Client: How does a nanobody grip a surface where hydrophobic side chains lie among charged ones, beside a strand with backbone groups to satisfy? The target is the nickel metallochaperone HypA from Pseudaquidulcibacter saccharophilus.

Target sequence: MSICESVLEHIEAICKRENATKVKKVILEIGCFAGVENDALHFCFDAISNGTTAEGATLEIMDQCGSATCFECSENFETNDRLSLCPKCGSGRIMVNGGDALRIKNLEVV

Starting nanobody: QVQLQESGGGLVQAGGSLRLSCAVSGSIISLYDMDWYRQAPGKQRELVASLNTDGDTNYADSVKGRFTITRDNAKNTVYLQMNSLKPEDTAVYYCHALQNIIIGGSKPPHYWGQGTQVTVSS

Predicted complex (target, then binder):
């Protein structure tokens, strides 16, 4: 099952709980480490939403930076590179702890 | 910027009832697992009731059968109906929202309200 199909399934479940008949806008937040190509998601979503409550909905994607914690000095910092160095102490001993998620940030329905 | 605002707390005699409200702005509550927590003076914050996006509820043993969590999606509000109140229910009650995530294993975003005081007199 593709990422796009999973997004649509979640939207339809929400619509059922809301008794909504139409989705006007979907706002997604996608982390830089989530492994998602934004243009591919736009194309796929337009294609598979036909005939569903999400047909014709506007899809907005907000990118999210990754985050990491340094094991040496405990500094928390943003990064888009899993191999970055701590900006405070220069250590390569870091743990990436954010930026790997795709979530529905908001949904506008009728 | 998701914000949670609790209301409905107050002073009530033992055996009485209160209904707490948690109004959510900035997003729709159907995207969240919604919880109520409470914290009595000198104690750790504890889960009281939860309502997930599928509509499943869970309750702490100390409140089971007396408290009911519900939501009204049209008003974007979660409620905690508290019946048969006891002095040990005295606490600050907090609304909590946990965002569901489609992909990933990172810590989901979560939000807290500022709390509303419930005081149950003997």
């Amino acid at each position: 099952m593709s990422i796009c199909e999973s997004v649509l399934e979640h939207i339809e479940a929400i619509c059922k709980r809301e008794n909504a008949t139409k989705v006007k806008k979907v706002i997604l937040e996608i982390g830089c480490f989530a492994g998602v190509e934004n243009d591919a998601l736009h194309f796929c979503f337009d294609a598979i939403s036909n005939g569903t409550t999400a047909e014709g909905a506007t899809l907005e994607i907000m990118d999210q930076c990754g985050s990491a914690t340094c094991f040496e000095c405990s500094e928390n910092f943003e990064t888009n590179d899993r191999l970055s160095l701590c900006p405070k102490c220069g250590s390569g001993r870091i743990m990436v702890n954010g930026g790997d998620a795709l979530r529905i940030k908001n949904l506008e329905v009728v | 910027q998701v914000q949670l605002q609790e209301s409905g707390g107050g002073l009530v005699q033992a055996g009485g009832s209160l209904r707490l409200s948690c109004a959510v702005s900035g997003s729709i509550i159907s995207l969240y697992d919604m919880d109520w927590y409470r914290q009595a003076p000198g104690k750790q914050r504890e889960l009281v009731a939860s309502l997930n996006t599928d509509g499943d509820t869970n309750y702490a043993d100390s409140v089971k059968g007396r408290f009911t969590i519900t939501r009204d999606n049209a008003k974007n509000t979660v409620y905690l109906q508290m019946n048969s109140l006891k002095p040990e229910d005295t606490a600050v009650y907090y609304c909590h929202a946990l965002q569901n995530i489609i992909i990933g294993g990172s810590k989901p975003p979560h939000y807290w309200g500022q709390g509303t005081q419930v005081t149950v007199s003997s």

Consultant: It has to match shape and polarity together, because burying an unpartnered polar group is costly. The structures and binding outcomes here are all predictions, with no measurements behind them. Numbering is sequential along each chain, not an antibody scheme. Each round edits the working design, the best nanobody so far, and is compared with it.

Client: What does Ser27→Trp + Ser30→Arg + Ser106→Asn do?

Consultant: Predicted binding is weaker. In CDR1, Ser27 hydrogen-bonds to the target's Lys105 backbone and Ser30 to its Glu18; in CDR3, Ser106 bonds to its Asp100. Larger residues may disrupt these short links, but the variant has no reliable pose to confirm that.

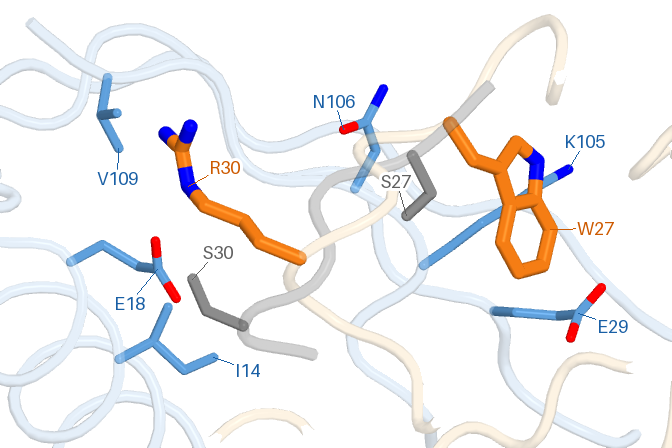
Ser30→Arg and Ser27→Trp, with old side chains gray, new ones orange and target residues, including Glu18 and Lys105, blue. Each close-up shows one of several predicted models, with close polar atoms joined by dashes; the text follows the consensus of the predictions, so the two can differ.

Client: And Thr53→Asp + Pro109→Asp?

Consultant: Predicted affinity is about unchanged, so neither is kept. CDR2's Asp53 retains a backbone hydrogen bond to target Arg17 and adds a salt bridge. CDR3's Asp109 pairs with target Arg103, where proline only packed, but approaches target Glu29. Repulsion and the cost of shedding water may cancel the gains.

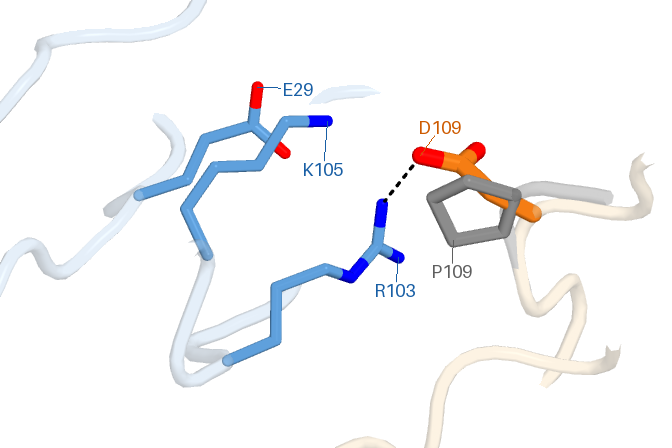
Pro109→Asp beside target Glu29, Arg103 and Lys105.

Client: How about Gln99→Phe + Ser106→Leu?

Consultant: It underperforms in silico. CDR3's Gln99 hydrogen-bonds to the target's Arg103 and Ile104 backbone, and Ser106 to its Asp100. Neither hydrophobic side chain can make those bonds, a plausible cause, though the new arrangement is uncertain.

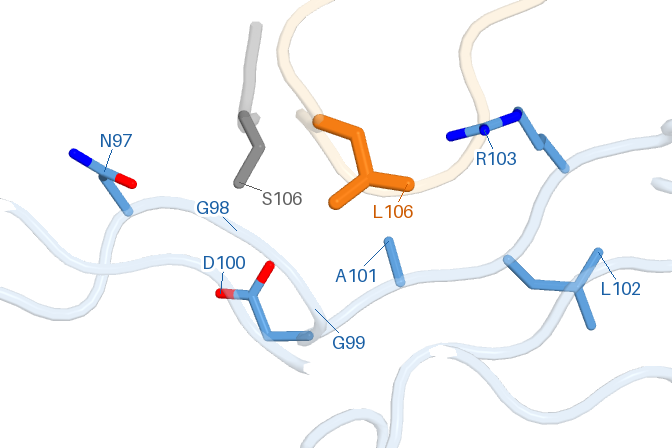
Ser106→Leu near target Asp100 and Arg103.

Client: What happens with Ser27→Phe + Gly105→Ser + Tyr111→Leu?

Consultant: That is expected to reduce affinity. Phenylalanine lacks the hydroxyl that bonds to target Lys105, while CDR3's Gly105 and Tyr111 only graze target Asp100 and Arg103, respectively. No dependable pose emerges, and the edits' effects cannot be separated.

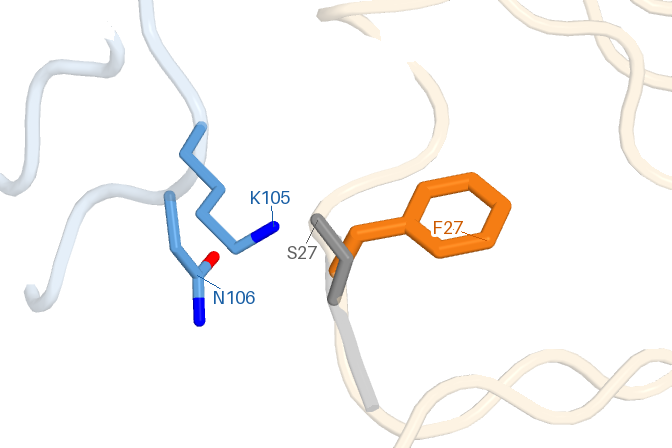
Ser27→Phe beside target Lys105 and Asn106.

Client: What about Ile28→Ser + Ile103→Val + Ser106→His?

Consultant: Modelled binding weakens, with no clear placement. The binder's Ile103 rests against target Ile3 and Leu102, pairing backbones with the latter, and valine may fill that space less well. The round also replaces Ser106 and CDR1's Ile28, which brushes target Ile14 and Leu107.

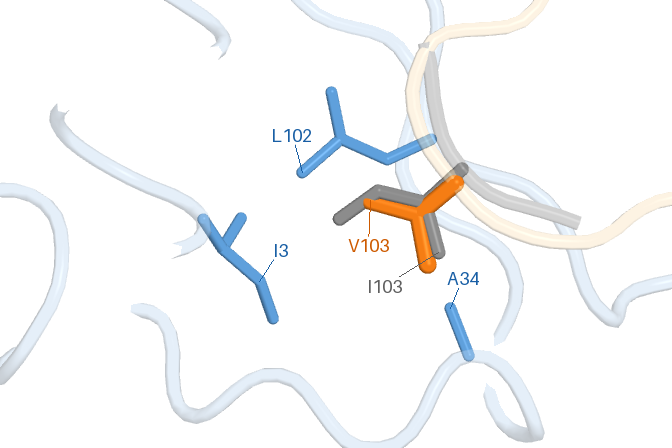
Ile103→Val among target Ile3, Ala34 and Leu102.

Client: And Ser27→Gln + Ser30→Tyr + Leu31→Ile, all in CDR1?

Consultant: This underperforms in silico, so the start remains the working design. Leu31 nestles against target Ile14, Ile104 and Asn106. Branching nearer the backbone could spoil that fit, or the enlarged neighbours could lose the serines' hydrogen bonds; the geometry is unresolved.

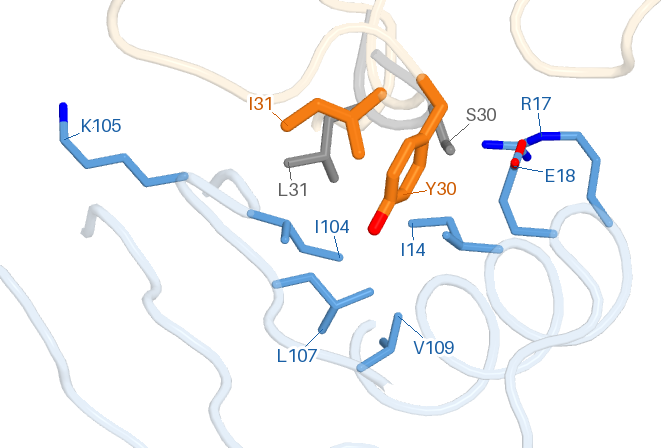
Ser30→Tyr and Leu31→Ile near target Ile14, Glu18 and Ile104.

Client: How does Ile101→Thr + Gly105→Arg + Ser106→Gly fare?

Consultant: Predicted binding is stronger, and all three carry forward. The contacts don't explain it. Thr101 gives up isoleucine's packing against target Ala101 and Arg103, Gly106 loses the bond to target Asp100, and the binder's Arg105 only skims that aspartate. Binder Ile102 also leaves target Ser6. Perhaps moving the glycine lets CDR3 bend more comfortably.

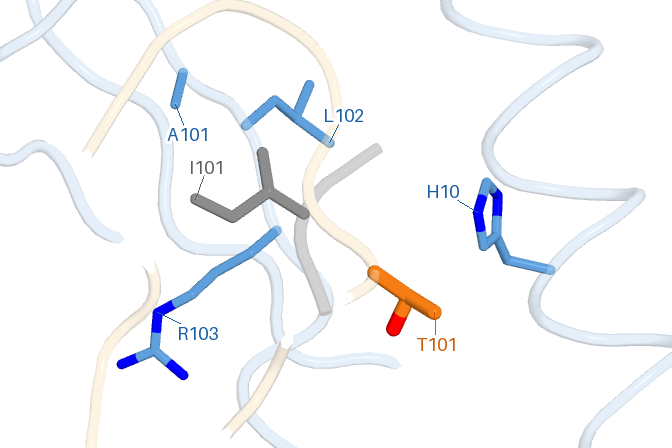
Ile101→Thr near target Ala101, Leu102 and Arg103.

Client: What follows from Ile28→Val + Asp54→Gln + Gly106→Ser?

Consultant: It is expected to reduce affinity sharply, and no credible pose results. Neutral glutamine cannot keep the salt bridge from CDR2's Asp54 to target Arg17. That is a likely contributor, although the lightly contacting Ile28 and Gly106 change too.

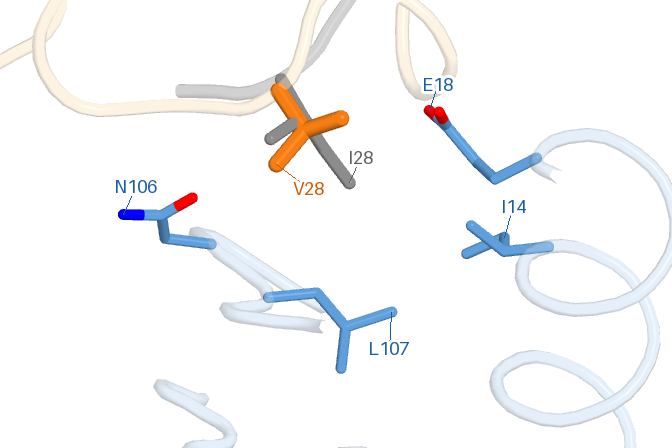
Ile28→Val near target Ile14, Glu18 and Leu107.

Client: And Leu31→Tyr + Tyr32→Ala?

Consultant: Predicted binding is much weaker. Tyrosine may be too bulky for leucine's place against target Ile14 and Ile104, while alanine removes a ring that brushes target Lys105 and might support CDR1. Without a trustworthy pose, both remain inferences.

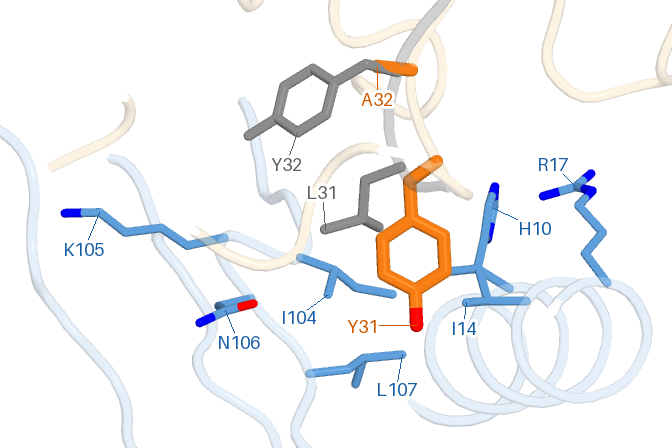
Leu31→Tyr and Tyr32→Ala, laid onto the earlier design's pose, near target Ile14, Ile104 and Lys105.

Client: What does Ser27→Thr + Arg105→Tyr + Pro109→Arg give?

Consultant: It underperforms in silico. Thr27 loses the bond to target Lys105. Arg109 gains a salt bridge to target Glu29 but lies against the like-charged target Arg103, mirroring aspartate's conflict there. These costs may outweigh new backbone bonds from binder Tyr105 and Lys107 to target Asp100 and Arg103.

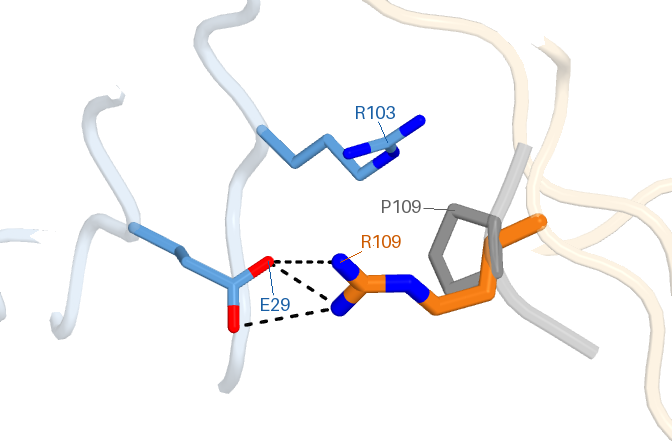
Pro109→Arg beside target Glu29 and Arg103.

Client: How about Ile28→Val + Asp54→His + Tyr111→Val?

Consultant: Computed binding is far weaker, with no settled pose. Tyr111 has no stable contact to lose, whereas histidine removes the negative charge facing target Arg17. Ile28→Val again accompanies the loss of Asp54, so either could matter.

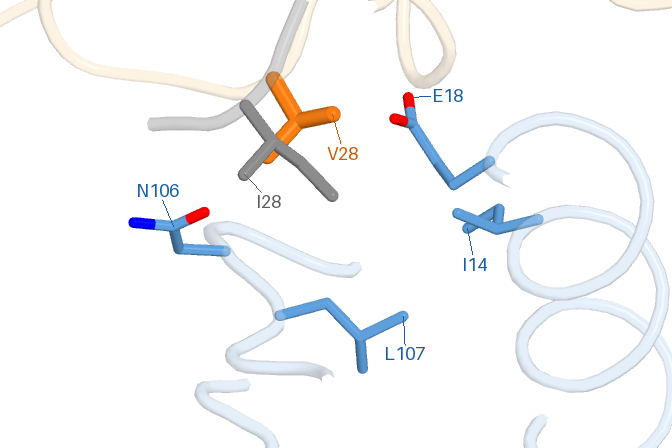
Ile28→Val beside target Ile14, Glu18, Asn106 and Leu107.

Client: And Ser30→Arg + Asp54→Glu + Tyr111→Asp?

Consultant: Expected affinity falls steeply. Glutamate keeps the charge but may be too long for the bridge to target Arg17. Arginine could attract target Glu18, yet may not fit where serine bonds to it. The pose is uncertain, and Tyr111, though not a steady contact, might support its own loop.

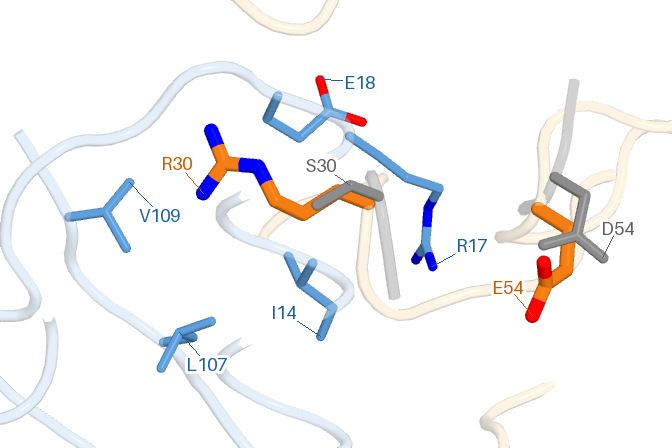
Ser30→Arg and Asp54→Glu near target Arg17 and Glu18.

Client: What comes of Ser27→Lys + Asn100→Ile?

Consultant: The pair is expected to enhance affinity and joins the working design. Lys27 trades serine's hydrogen bond for packing against target Asn106. CDR3's Ile100 lightly meets target Ile14 and Arg103, where asparagine had no lasting contact. Binder Ser30 replaces Leu31 against target Ile14, Ile28 settles against target Glu18, and Gly106's backbone bonds to target Arg103. The benefit may lie in this broader adjustment.

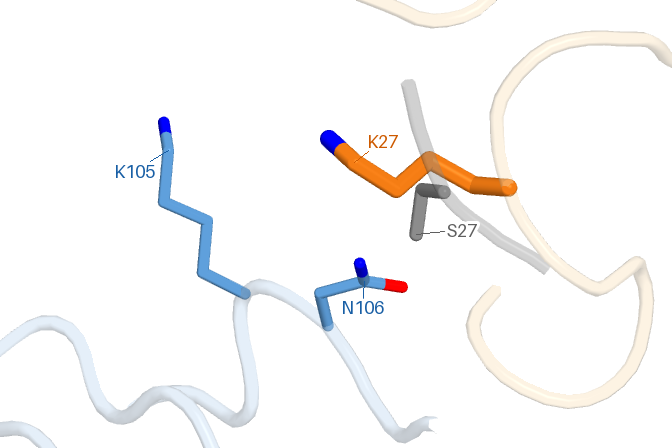
Ser27→Lys beside target Lys105 and Asn106.

Client: What about Asp56→Ser + Thr101→Val?

Consultant: It underperforms badly in silico. In the working design, Thr101 now packs and hydrogen-bonds with target Arg103; valine, similar in size but lacking the hydroxyl, hardly engages it. Binder Gln99 gains a bond to that arginine, but Asp54's salt bridge and Gly106's bond to target Asp100 disappear. The hydroxyl may matter, though position 56, with no steady contact either way, could act through CDR2's shape.

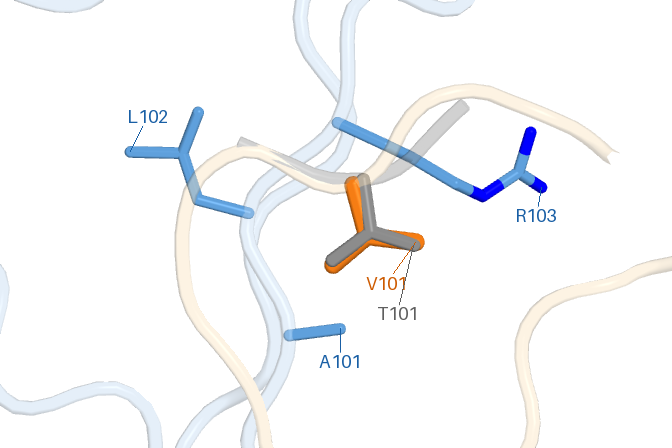
Thr101→Val beside target Ala101, Leu102 and Arg103.

Client: And Ser30→Arg + Ile102→Tyr?

Consultant: Predicted binding is much weaker, and the variant cannot be placed reliably. The binder's Ile102 sits among target Val7, His10, Leu102 and Ile104, pairing backbones with that leucine. Tyrosine may overfill this space, but Ser30→Arg, facing target Ile14 and Glu18, also features in two earlier losses.

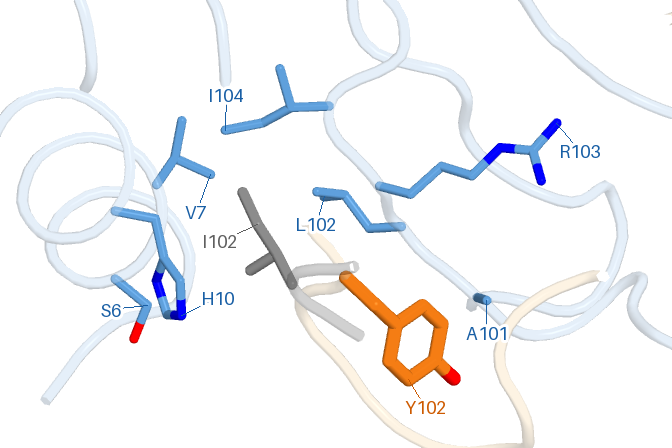
Ile102→Tyr among target Val7, His10, Leu102 and Ile104.

Client: How does Asn52→Thr + Ile103→Met do?

Consultant: It outperforms in silico, and both edits are kept. Met103 preserves the packing against target Ile3 and Leu102 and the backbone pairing; its flexible chain may fit better. Position 52 has no steady contact before or after, but neighbouring Thr53 gains a hydrogen bond to target Arg17. Either edit could be responsible.

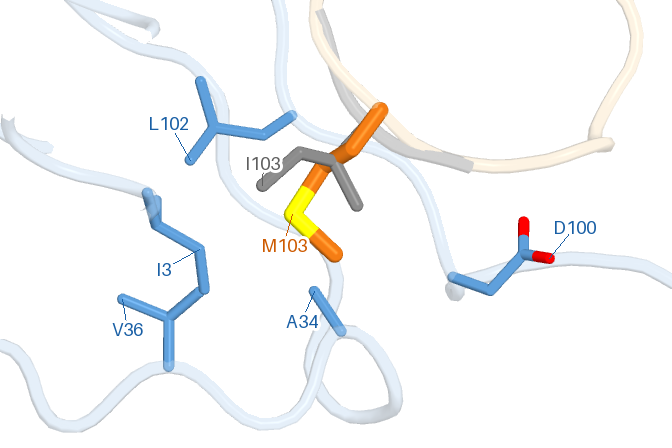
Ile103→Met among target Ile3, Ala34, Val36 and Leu102.

Client: What happens with Gln99→Thr + Lys107→Pro?

Consultant: Expected affinity stays about level, and the working design stands. Thr99 still lies against target Arg103 but loses the bond to target Ile104, while Pro107 loses lysine's backbone bond to that arginine. Those bonds may be dispensable, or offset by new packing between binder Met103 and target Ala34.

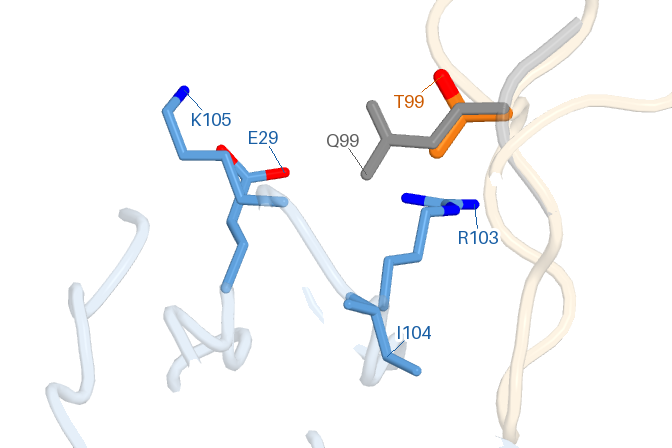
Gln99→Thr near target Arg103 and Ile104.

Client: And Met103→Trp + Gly104→His?

Consultant: That is expected to reduce affinity greatly, leaving no convincing pose. A rigid indole may not fit where methionine meets target Ile3 and Leu102. The binder's Gly104 only grazes target Asp100 and Ala101, but may allow a turn that histidine resists.

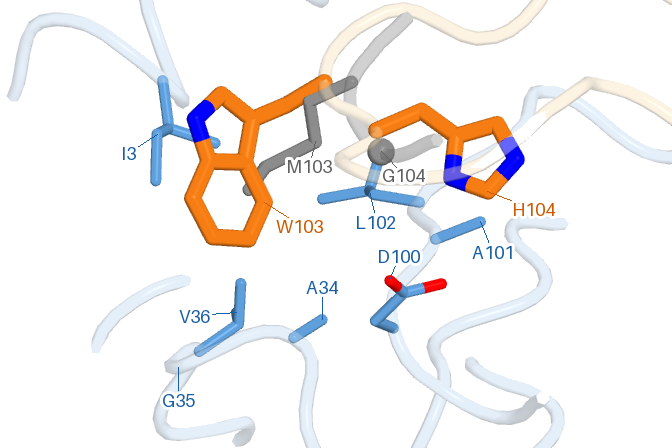
Met103→Trp and Gly104→His near target Ile3, Asp100 and Leu102.

Client: Which design comes out best overall?

Consultant: The one carrying Ser27→Lys + Asn52→Thr + Asn100→Ile + Ile101→Thr + Ile103→Met + Gly105→Arg + Ser106→Gly. Its predicted binding is far stronger than the start's, with moderate confidence in the modelled interface.

Its sequence: QVQLQESGGGLVQAGGSLRLSCAVSGKIISLYDMDWYRQAPGKQRELVASLTTDGDTNYADSVKGRFTITRDNAKNTVYLQMNSLKPEDTAVYYCHALQITIMGRGKPPHYWGQGTQVTVSS

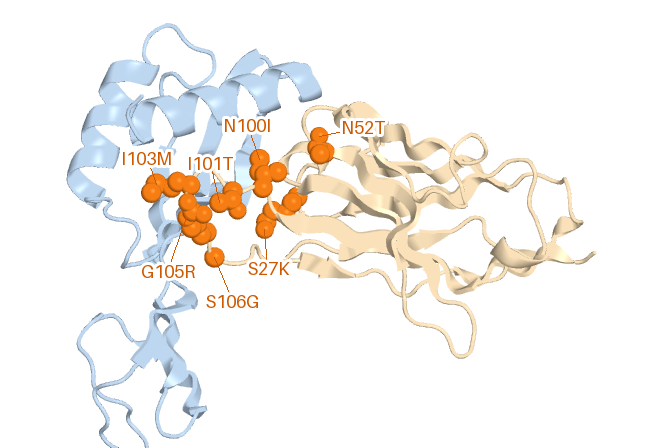
The final complex, with the target pale blue, the binder pale orange and side chains that differ from the start as orange spheres.

Client: So what does this target want from a binder?

Consultant: The predictions favor a CDR3 that pairs backbones with target Leu102 and offers aliphatic side chains, Ile102 and Met103, to the hydrophobic surface around it. Nearby they favor polar Thr101 against target Arg103, with backbone bonds from binder positions 105 to 107 to that arginine and target Asp100.

In CDR1, the favored design has small Ser30 bonding to target Glu18, Leu31 against target Ile104, and Lys27 along target Asn106, regaining the bond to target Lys105. In CDR2, Thr53 and acidic Asp54 hold target Arg17.

The predictions argue against aromatics at binder positions 27, 31, 102 and 103, bulk at 30, and replacing Asp54. Either charge at 109 meets a like charge on the target and shows no advantage over proline. Since every round combines edits, these single-position preferences remain inferences.